# A nanobody against the sheet and helix of a DUF493 protein

The nanobody covered the β-strands of a DUF493 domain-containing protein from a Bacteroidota bacterium, along with a neighbouring helix and part of the N-terminal loop. Every structure and binding outcome here was predicted computationally, and none was measured.

Target: MTKNNGSNGKSNLFKKQGPSQPVDMQGQNLKFPVTFNLKAVMTGTRFDDDNKQDIVSVFMKLDIAYTYLDKKISKNGTYTSFTYKVTLGSKNQMYKMYEELRTIENLKFAL

Starting nanobody: QVQLQESGGGLVQAGGSLRLSCTASGRTLEDYAFGWFRQAPGKEREFVATVLWLVDSTDYADSVKGRFTISRDNAKNTVYLQMNSLKPEDTAVYYCAATRLSPGSRPEEFPYWGQGTQVTVSS

Predicted starting complex, target first:
């Protein structure tokens, strides 16, 4: 049982079940529509516009509302993170978005 | 696996500052995102801030934006939450959490959690 593990004389523990938090640690209690900042970390030496186009193409394919926010470059220049505010209308749309992002060859991860 | 230990909580006057630390046990944290969450009495746990270890990319809840800063120290395997201009509504147990990143997965789940540290802001 648990809302979180670590606490001051109360309960702890996150399990598959997840507590009732607004952004559930297990993802099963998310309430749609949800808006959050998606971070896509890209590898390689492609131009920013090419990387952005690949990411945006996923949003357009799935009719996902998005706004570009910023980018960050890793210390040695090897990775670039692009941040988009996205709004997802359903759990199915969310799963399809991550499935499509995974097909981008030089994507290291999206979170 | 990663183990997390928070420290730095305490009692502070409104308008004051506090710095929380979260030390992660592990040799390589490049594949992890770290977050701070908080839970006030009688409320659901809420997101406060995150940082991606690899690129130092950060995000904040609107309620703390401009007052709190998340950062990390690679040499000490430590994530910090600098909390400035504290308000009574910031009173909560603060939890450090971590999730391992994988391609194409949205980690709404953070499977690794510290035990929490109490922050109390008096008016």

Numbering is sequential along each chain, with no antibody scheme. Mutations are always in the nanobody, and each variant was compared with the template, the best design up to that point.

## CDR3 and the C-terminal strand

The first variant combined p.Leu101Phe and p.Pro103Arg. Leu101 had rested on the target's Phe109 and Leu111, while Pro103 brushed Arg102 and Leu107 through Phe109. The pair was predicted to be deleterious, and no reliable pose emerged. The ring may have been too bulky, or the arginine repelled by the target's Arg102 and Lys108.

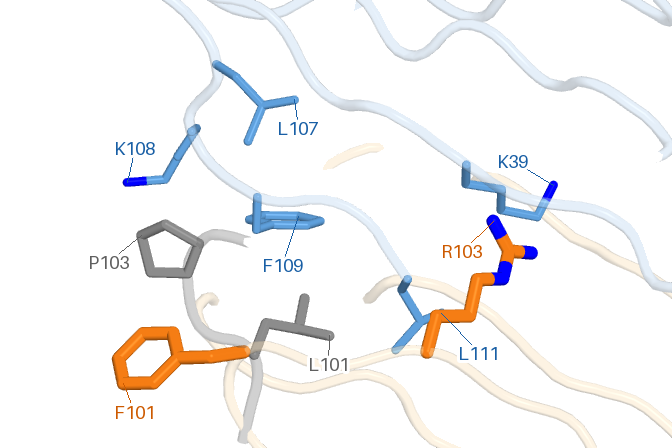
p.Leu101Phe and p.Pro103Arg laid onto the earlier pose near target Lys108, Phe109 and Leu111, with old side chains gray, new ones orange and target residues blue. These views use one predicted model apiece and draw its polar contacts as dashes; a bond that most other predictions lack is treated as absent in the text.

Next came p.Gly104Ser, p.Pro107Arg and p.Phe110Tyr. Pro107 had packed against target Leu111, while Gly104 grazed Arg102 and Phe110 grazed Met25. This variant was less likely to bind, by the model, and could not be placed confidently. Putting a charge at a nonpolar contact was one plausible cause.

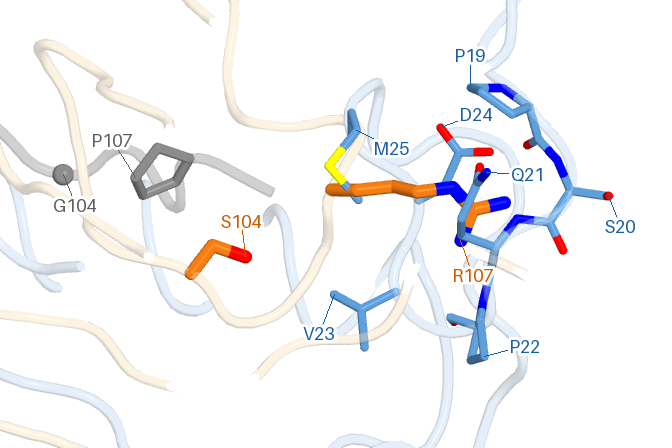
p.Gly104Ser and p.Pro107Arg laid onto the earlier pose, beside target Pro19 through Met25.

The mutation p.Pro103Tyr replaced the same lightly contacting proline, together with p.Asp59Asn in CDR2, where the aspartate had hydrogen-bonded to target Asn37 and formed a salt bridge with Lys39. A weaker binder was expected. The pose was uncertain, perhaps because the charge pair or the proline's rigidity had gone.

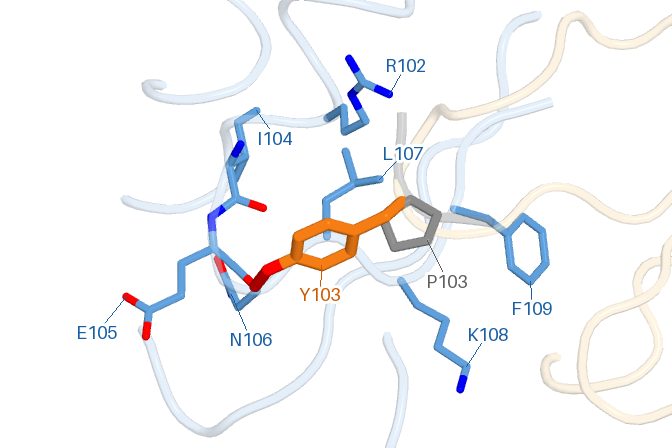
p.Pro103Tyr beside target Arg102, Leu107, Lys108 and Phe109.

## The sheet around Lys39 and the flanking loops

In the following variant, p.Asp31Asn changed a CDR1 residue with no steady contact, and p.Ser57Asp changed a CDR2 serine that hydrogen-bonded to target Lys39 and lay against Lys39 and Lys72. The pair was predicted to be beneficial and became the template. In a shifted pose, Asp57 kept that packing, formed a salt bridge with Lys39 and hydrogen-bonded to Ser81, while Asn31 just reached Lys108 and Phe109. A carboxylate between two lysines was the likelier explanation, though it was not tested alone.

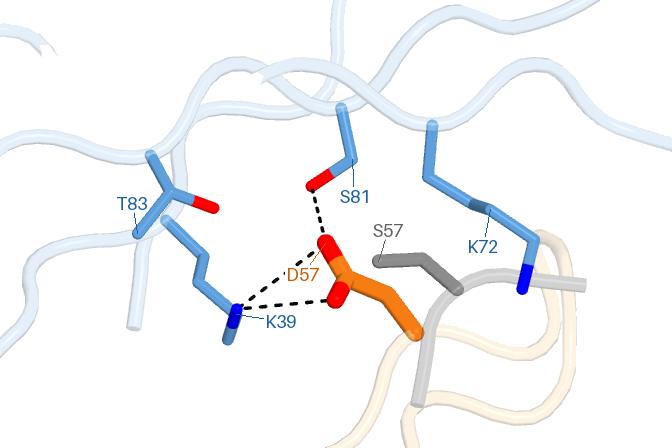
p.Ser57Asp among target Lys39, Lys72, Ser81 and Thr83.

Two CDR3 mutations, p.Gly104Glu and p.Glu109Asp, altered residues that skimmed the target, the first at Tyr98 and Arg102, the second at Val23 and Asp24. They were predicted to be neutral and were not kept. Glu104 only grazed Arg102, and Asp109 grazed Gln26. As the pose moved, the binder's Pro103 gained a backbone hydrogen bond to Arg102 while Val55 lost its packing on Ser81, changes that may have cancelled.

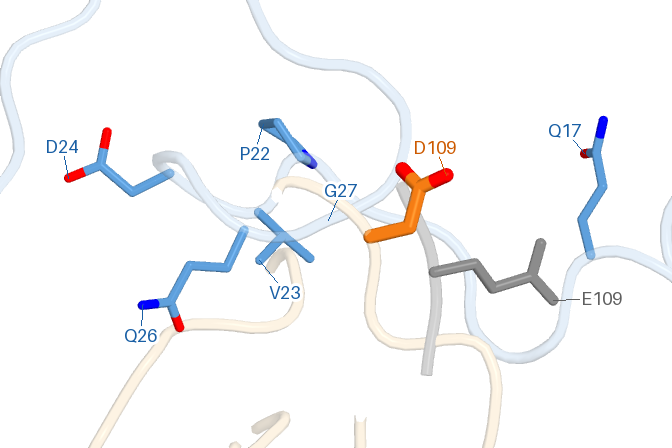
p.Glu109Asp near target Val23, Asp24 and Gln26.

On its own, p.Leu52Gln replaced a CDR2 leucine lying against target Lys39. It was predicted to be severely damaging, leaving no credible pose. With Phe109 and Leu111 of the target nearby, an amide was probably too polar for this spot.

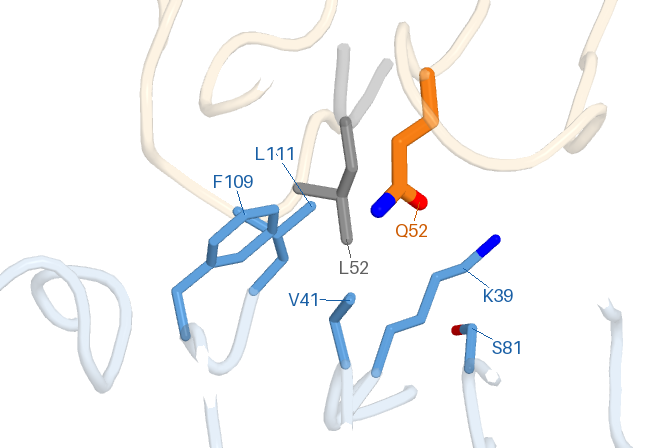
p.Leu52Gln near target Lys39, Val41, Phe109 and Leu111.

The same leucine was changed by p.Leu52Asn, alongside p.Pro103Gly and p.Ser105Val. Pro103 still brushed the target around Lys108, and Ser105 scarcely met Ala110. The trio was far inferior by the score and gave no dependable complex. A polar residue at 52 was again suspect, although glycine could also have loosened CDR3.

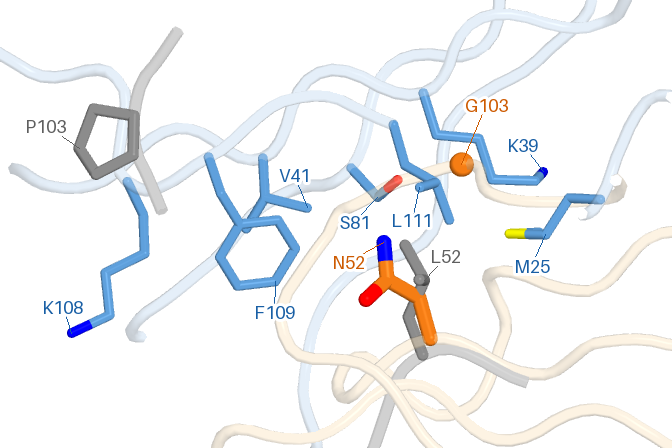
p.Pro103Gly and p.Leu52Asn laid onto the earlier pose, near target Lys39, Lys108, Phe109 and Leu111.

Further along CDR2, p.Leu54Phe enlarged a side chain that sat against target Tyr79 and Lys108. The model made binding less likely and settled on no pose. Since both residues are nonpolar, size or shape was presumably at fault.

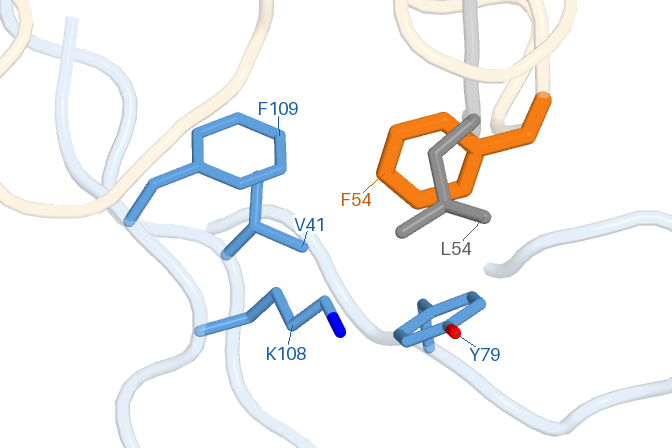
p.Leu54Phe beside target Val41, Tyr79, Lys108 and Phe109.

Then p.Leu52Phe replaced the leucine on target Lys39, while p.Asn31Glu changed the residue skimming Lys108 and Phe109. A much weaker binder was expected, with no trustworthy pose. If position 52 was responsible, hydrophobicity alone was not enough and leucine's shape mattered too.

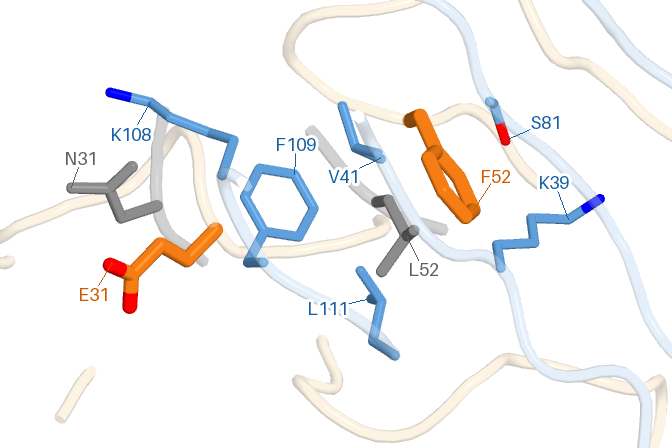
p.Leu52Phe and p.Asn31Glu near target Lys39, Lys108, Phe109 and Leu111.

## Between the C-terminal strand and the helix

In CDR3, p.Leu101Ile changed the residue resting on target Phe109 and Leu111, and p.Ser105Leu the one just touching Ala110. Together they were predicted to be strongly deleterious, and no pose was secure. Either the β-branch at 101 or the bulk at 105 could have disturbed the loop.

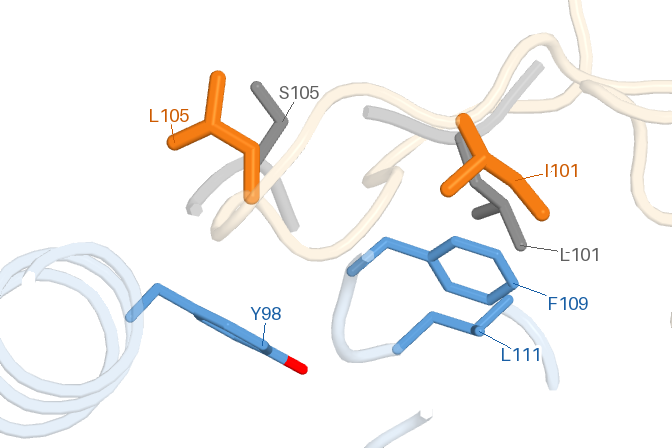
p.Leu101Ile and p.Ser105Leu near target Tyr98, Phe109 and Leu111.

The single mutation p.Glu108Phe removed a glutamate that, in this template, had only a glancing contact with target Asp24. It was predicted to be advantageous and was carried forward. The pose adjusted, Phe108 settled against Leu30, Phe36 and Met94, and the binder's Leu52 regained its starting contact with Leu111. Trading an acid near another acid for a ring on a hydrophobic patch probably explained the gain.

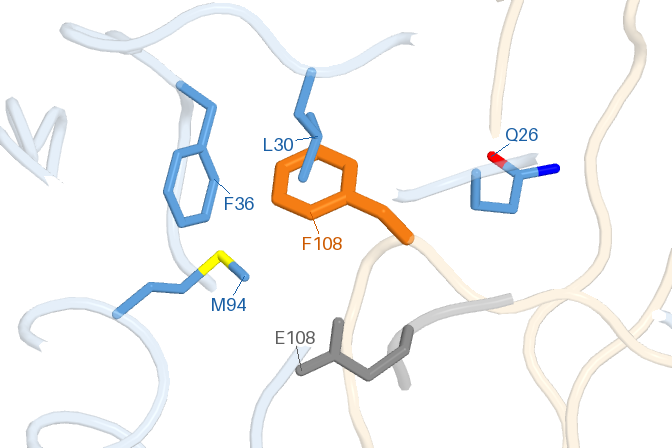
p.Glu108Phe with the old binder laid onto the new pose, near target Leu30, Phe36 and Met94.

Next, p.Asp59Leu was paired with p.Arg106Ile. Asp59 had hydrogen-bonded to target Asn37 and packed against Asn37 and Lys39, while Arg106 brushed Tyr95. By the model, this variant was far less likely to bind. Leu59 kept the packing without the hydrogen bond and Ile106 had no steady partner, although the binder's Phe108 reached Tyr98 in the shifted pose. Losing an acid beside Lys39 seemed the larger cost.

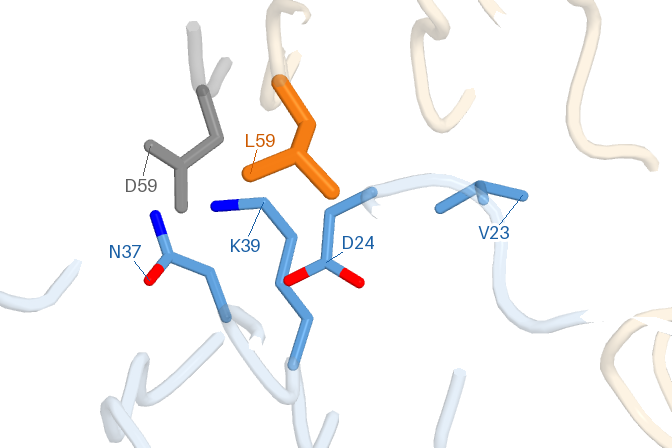
p.Asp59Leu beside target Asn37 and Lys39.

With Leu52 now lying on target Lys39 and Leu111, p.Leu52Tyr was combined with p.Gly104Ser, at the glycine grazing Arg102. The result was predicted to be very damaging, and the complex could not be modelled confidently. Like phenylalanine, tyrosine may have been too large for position 52.

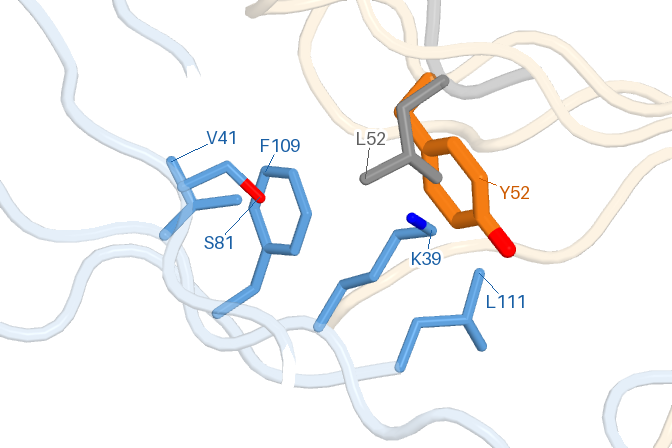
p.Leu52Tyr near target Lys39, Val41, Phe109 and Leu111.

## The CDR1 rim and the helix face

At the periphery, p.Glu30Asp shortened a side chain that skimmed target Lys108 and Phe109, and p.Tyr112Leu changed one with no steady contact. The pair was predicted to be tolerated, without gain, so the template stayed. The pose shifted, but Asp30 only grazed Phe109 and Leu112 found no partner, so little was evidently at stake.

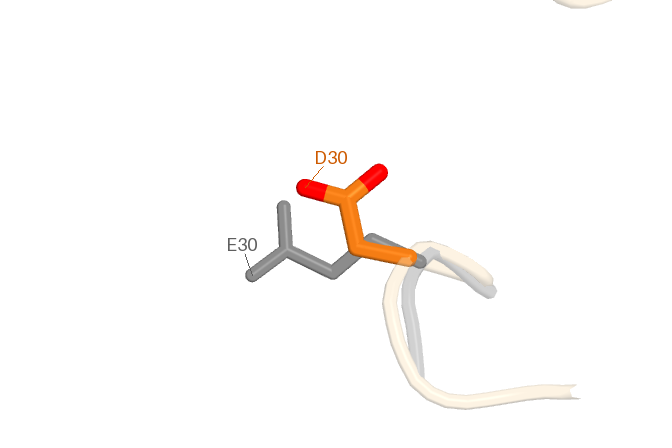
p.Glu30Asp with the old binder laid onto the new pose, and no target residue close enough to be drawn.

The mutation p.Phe108Trp enlarged the ring on target Leu30, Phe36 and Met94, and p.Thr99Ile changed a residue with no regular partner. This variant was expected to be a stronger binder and became the template. Trp108 lay along the helix on Met94, Tyr95 and Tyr98, while Ile99 still made no steady contact. In the new pose, the binder's Glu30 formed a salt bridge with Lys108 and Leu52 reached Phe109. The broader helix contact may have helped, as may the repositioning.

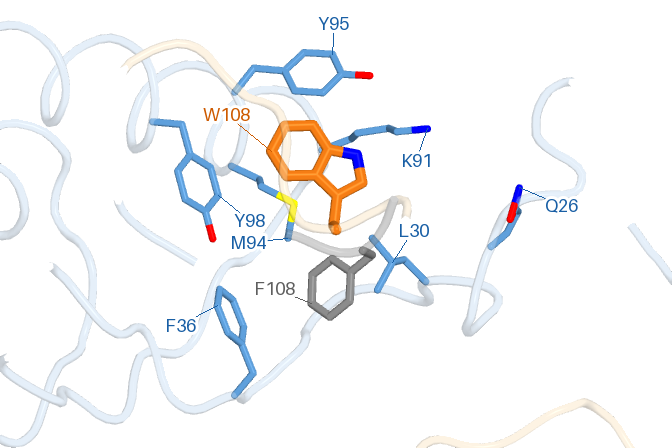
p.Phe108Trp near target Leu30, Met94, Tyr95 and Tyr98.

Three mutations followed, p.Thr28Asn, p.Arg106Ile and p.Trp108Leu. Thr28 had no steady contact, Arg106 now leaned on target Tyr95, and Trp108 covered Met94, Tyr95 and Tyr98. The set was superior by the score and was adopted. The pose moved again, with Ile106 on both tyrosines, Leu108 on Met94 and Asn28 making no steady contact. Two aliphatic side chains apparently shared the surface that tryptophan had covered. The result also suggested that the earlier loss with Ile106 owed more to Leu59, or to a different pose.

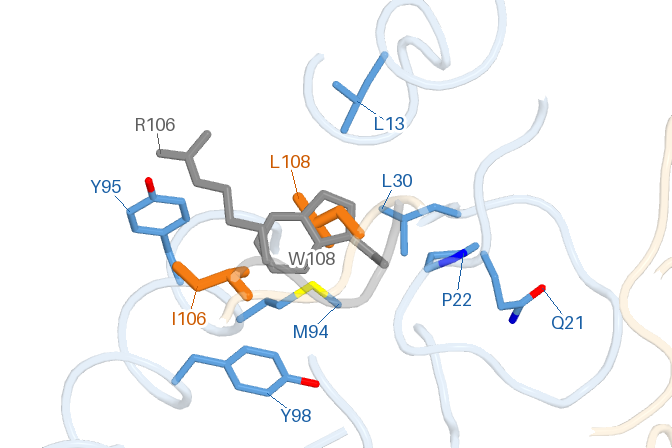
p.Trp108Leu and p.Arg106Ile with the old binder laid onto the new pose, near target Met94, Tyr95 and Tyr98.

Then p.Leu108Phe replaced the leucine on target Met94, and p.Gly104Thr the glycine brushing Arg102. The pair was predicted to be deleterious. In an altered pose, Phe108 packed against Leu30, Met94 and Tyr95 and made a backbone-to-backbone hydrogen bond with Met25, while Thr104 still grazed Arg102. These contacts did not explain the loss, though threonine might have strained the loop.

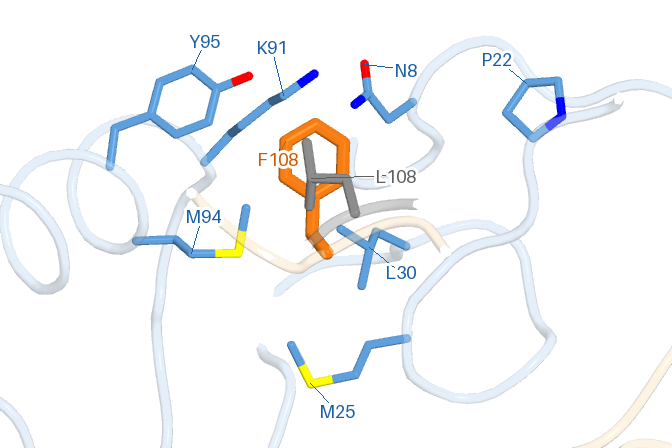
p.Leu108Phe near target Met25, Leu30, Met94 and Tyr95.

## CDR3 beside Lys108

Two aromatics entered with p.Ser102Tyr and p.Pro103Trp. Ser102 had skimmed target Lys108 and Phe109, and Pro103 by now packed against Lys108. A far weaker binder was expected. Tyr102 made only the same light contacts, while Trp103 lay on Arg102 and hydrogen-bonded to its backbone. The pose shifted and the binder's Ala33 lost its packing on Leu111, so the new contacts probably came at the expense of the central fit.

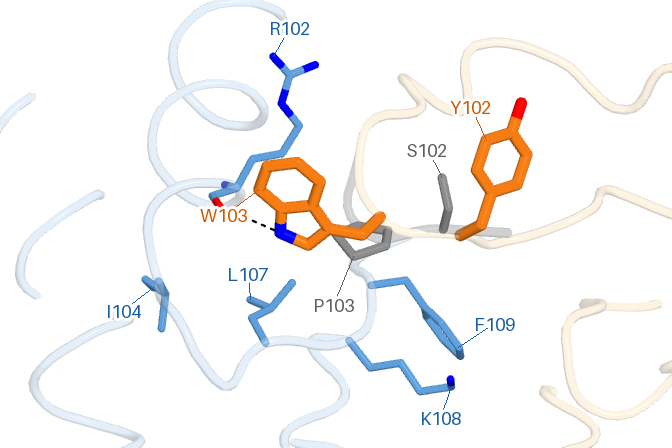
p.Pro103Trp and p.Ser102Tyr near target Arg102, Lys108 and Phe109.

Alone, p.Pro103Val replaced the proline on target Lys108 with a residue of similar size. It was predicted to be highly damaging. Val103 merely brushed Arg102, and the displaced binder lost Ala33's packing on Leu111, Leu52's on Phe109 and Asp59's salt bridge with Lys39. The proline ring probably held CDR3 in a shape on which the wider interface depended, consistent with the losses in every variant that replaced it.

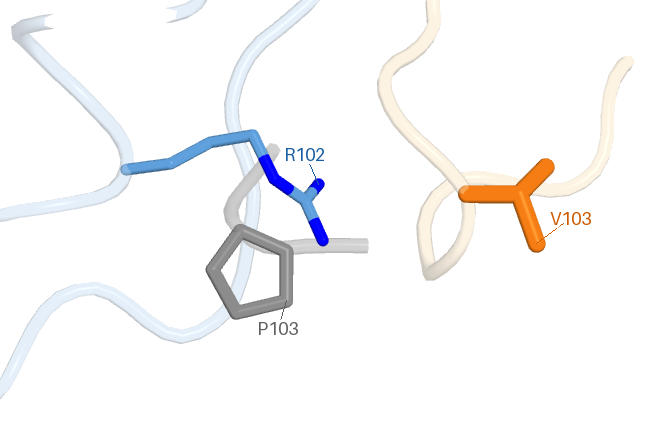
p.Pro103Val with the old binder laid onto the new pose, near target Arg102.

## The interface as a whole

The best design carried p.Thr28Asn, p.Asp31Asn, p.Ser57Asp, p.Thr99Ile, p.Arg106Ile and p.Glu108Leu. It was predicted to be far superior to the starting nanobody, with a confidently modelled interface.

Final nanobody: QVQLQESGGGLVQAGGSLRLSCTASGRNLENYAFGWFRQAPGKEREFVATVLWLVDDTDYADSVKGRFTISRDNAKNTVYLQMNSLKPEDTAVYYCAAIRLSPGSIPLEFPYWGQGTQVTVSS

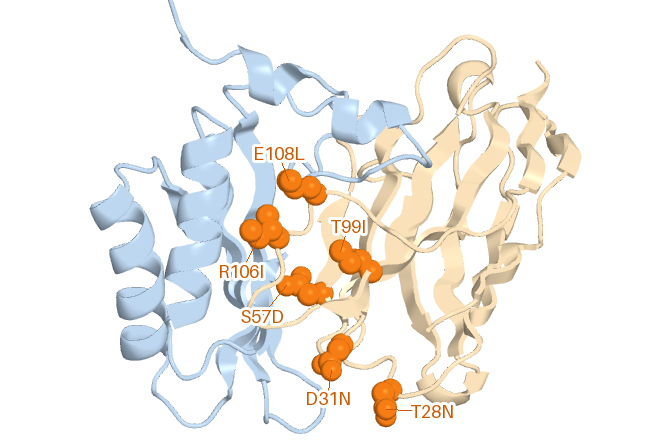
The final complex, with the target pale blue, the binder pale orange and side chains that differ from the start as orange spheres.

On the sheet, the predictions favored aspartates at binder positions 57 and 59, both pairing with target Lys39 and hydrogen-bonding to Ser81 and Asn37, respectively. They favored leucines at 52 and 101 over the target's Phe109 and Leu111, another at 54 against Tyr79, and proline at 103 beside Lys108. The target helix, at Met94, Tyr95 and Tyr98, was best served by nonpolar Ile106, Pro107 and Leu108, with position 108 also accepting aromatics in earlier templates.

The predictions argued against aromatics at 52 or 54, polar residues at 52, and replacing Asp59, Leu101 or Pro103, although much of that evidence came from combined mutations. Extra contacts at the rim were not favored when they came with a loss of packing on the target's Phe109 and Leu111.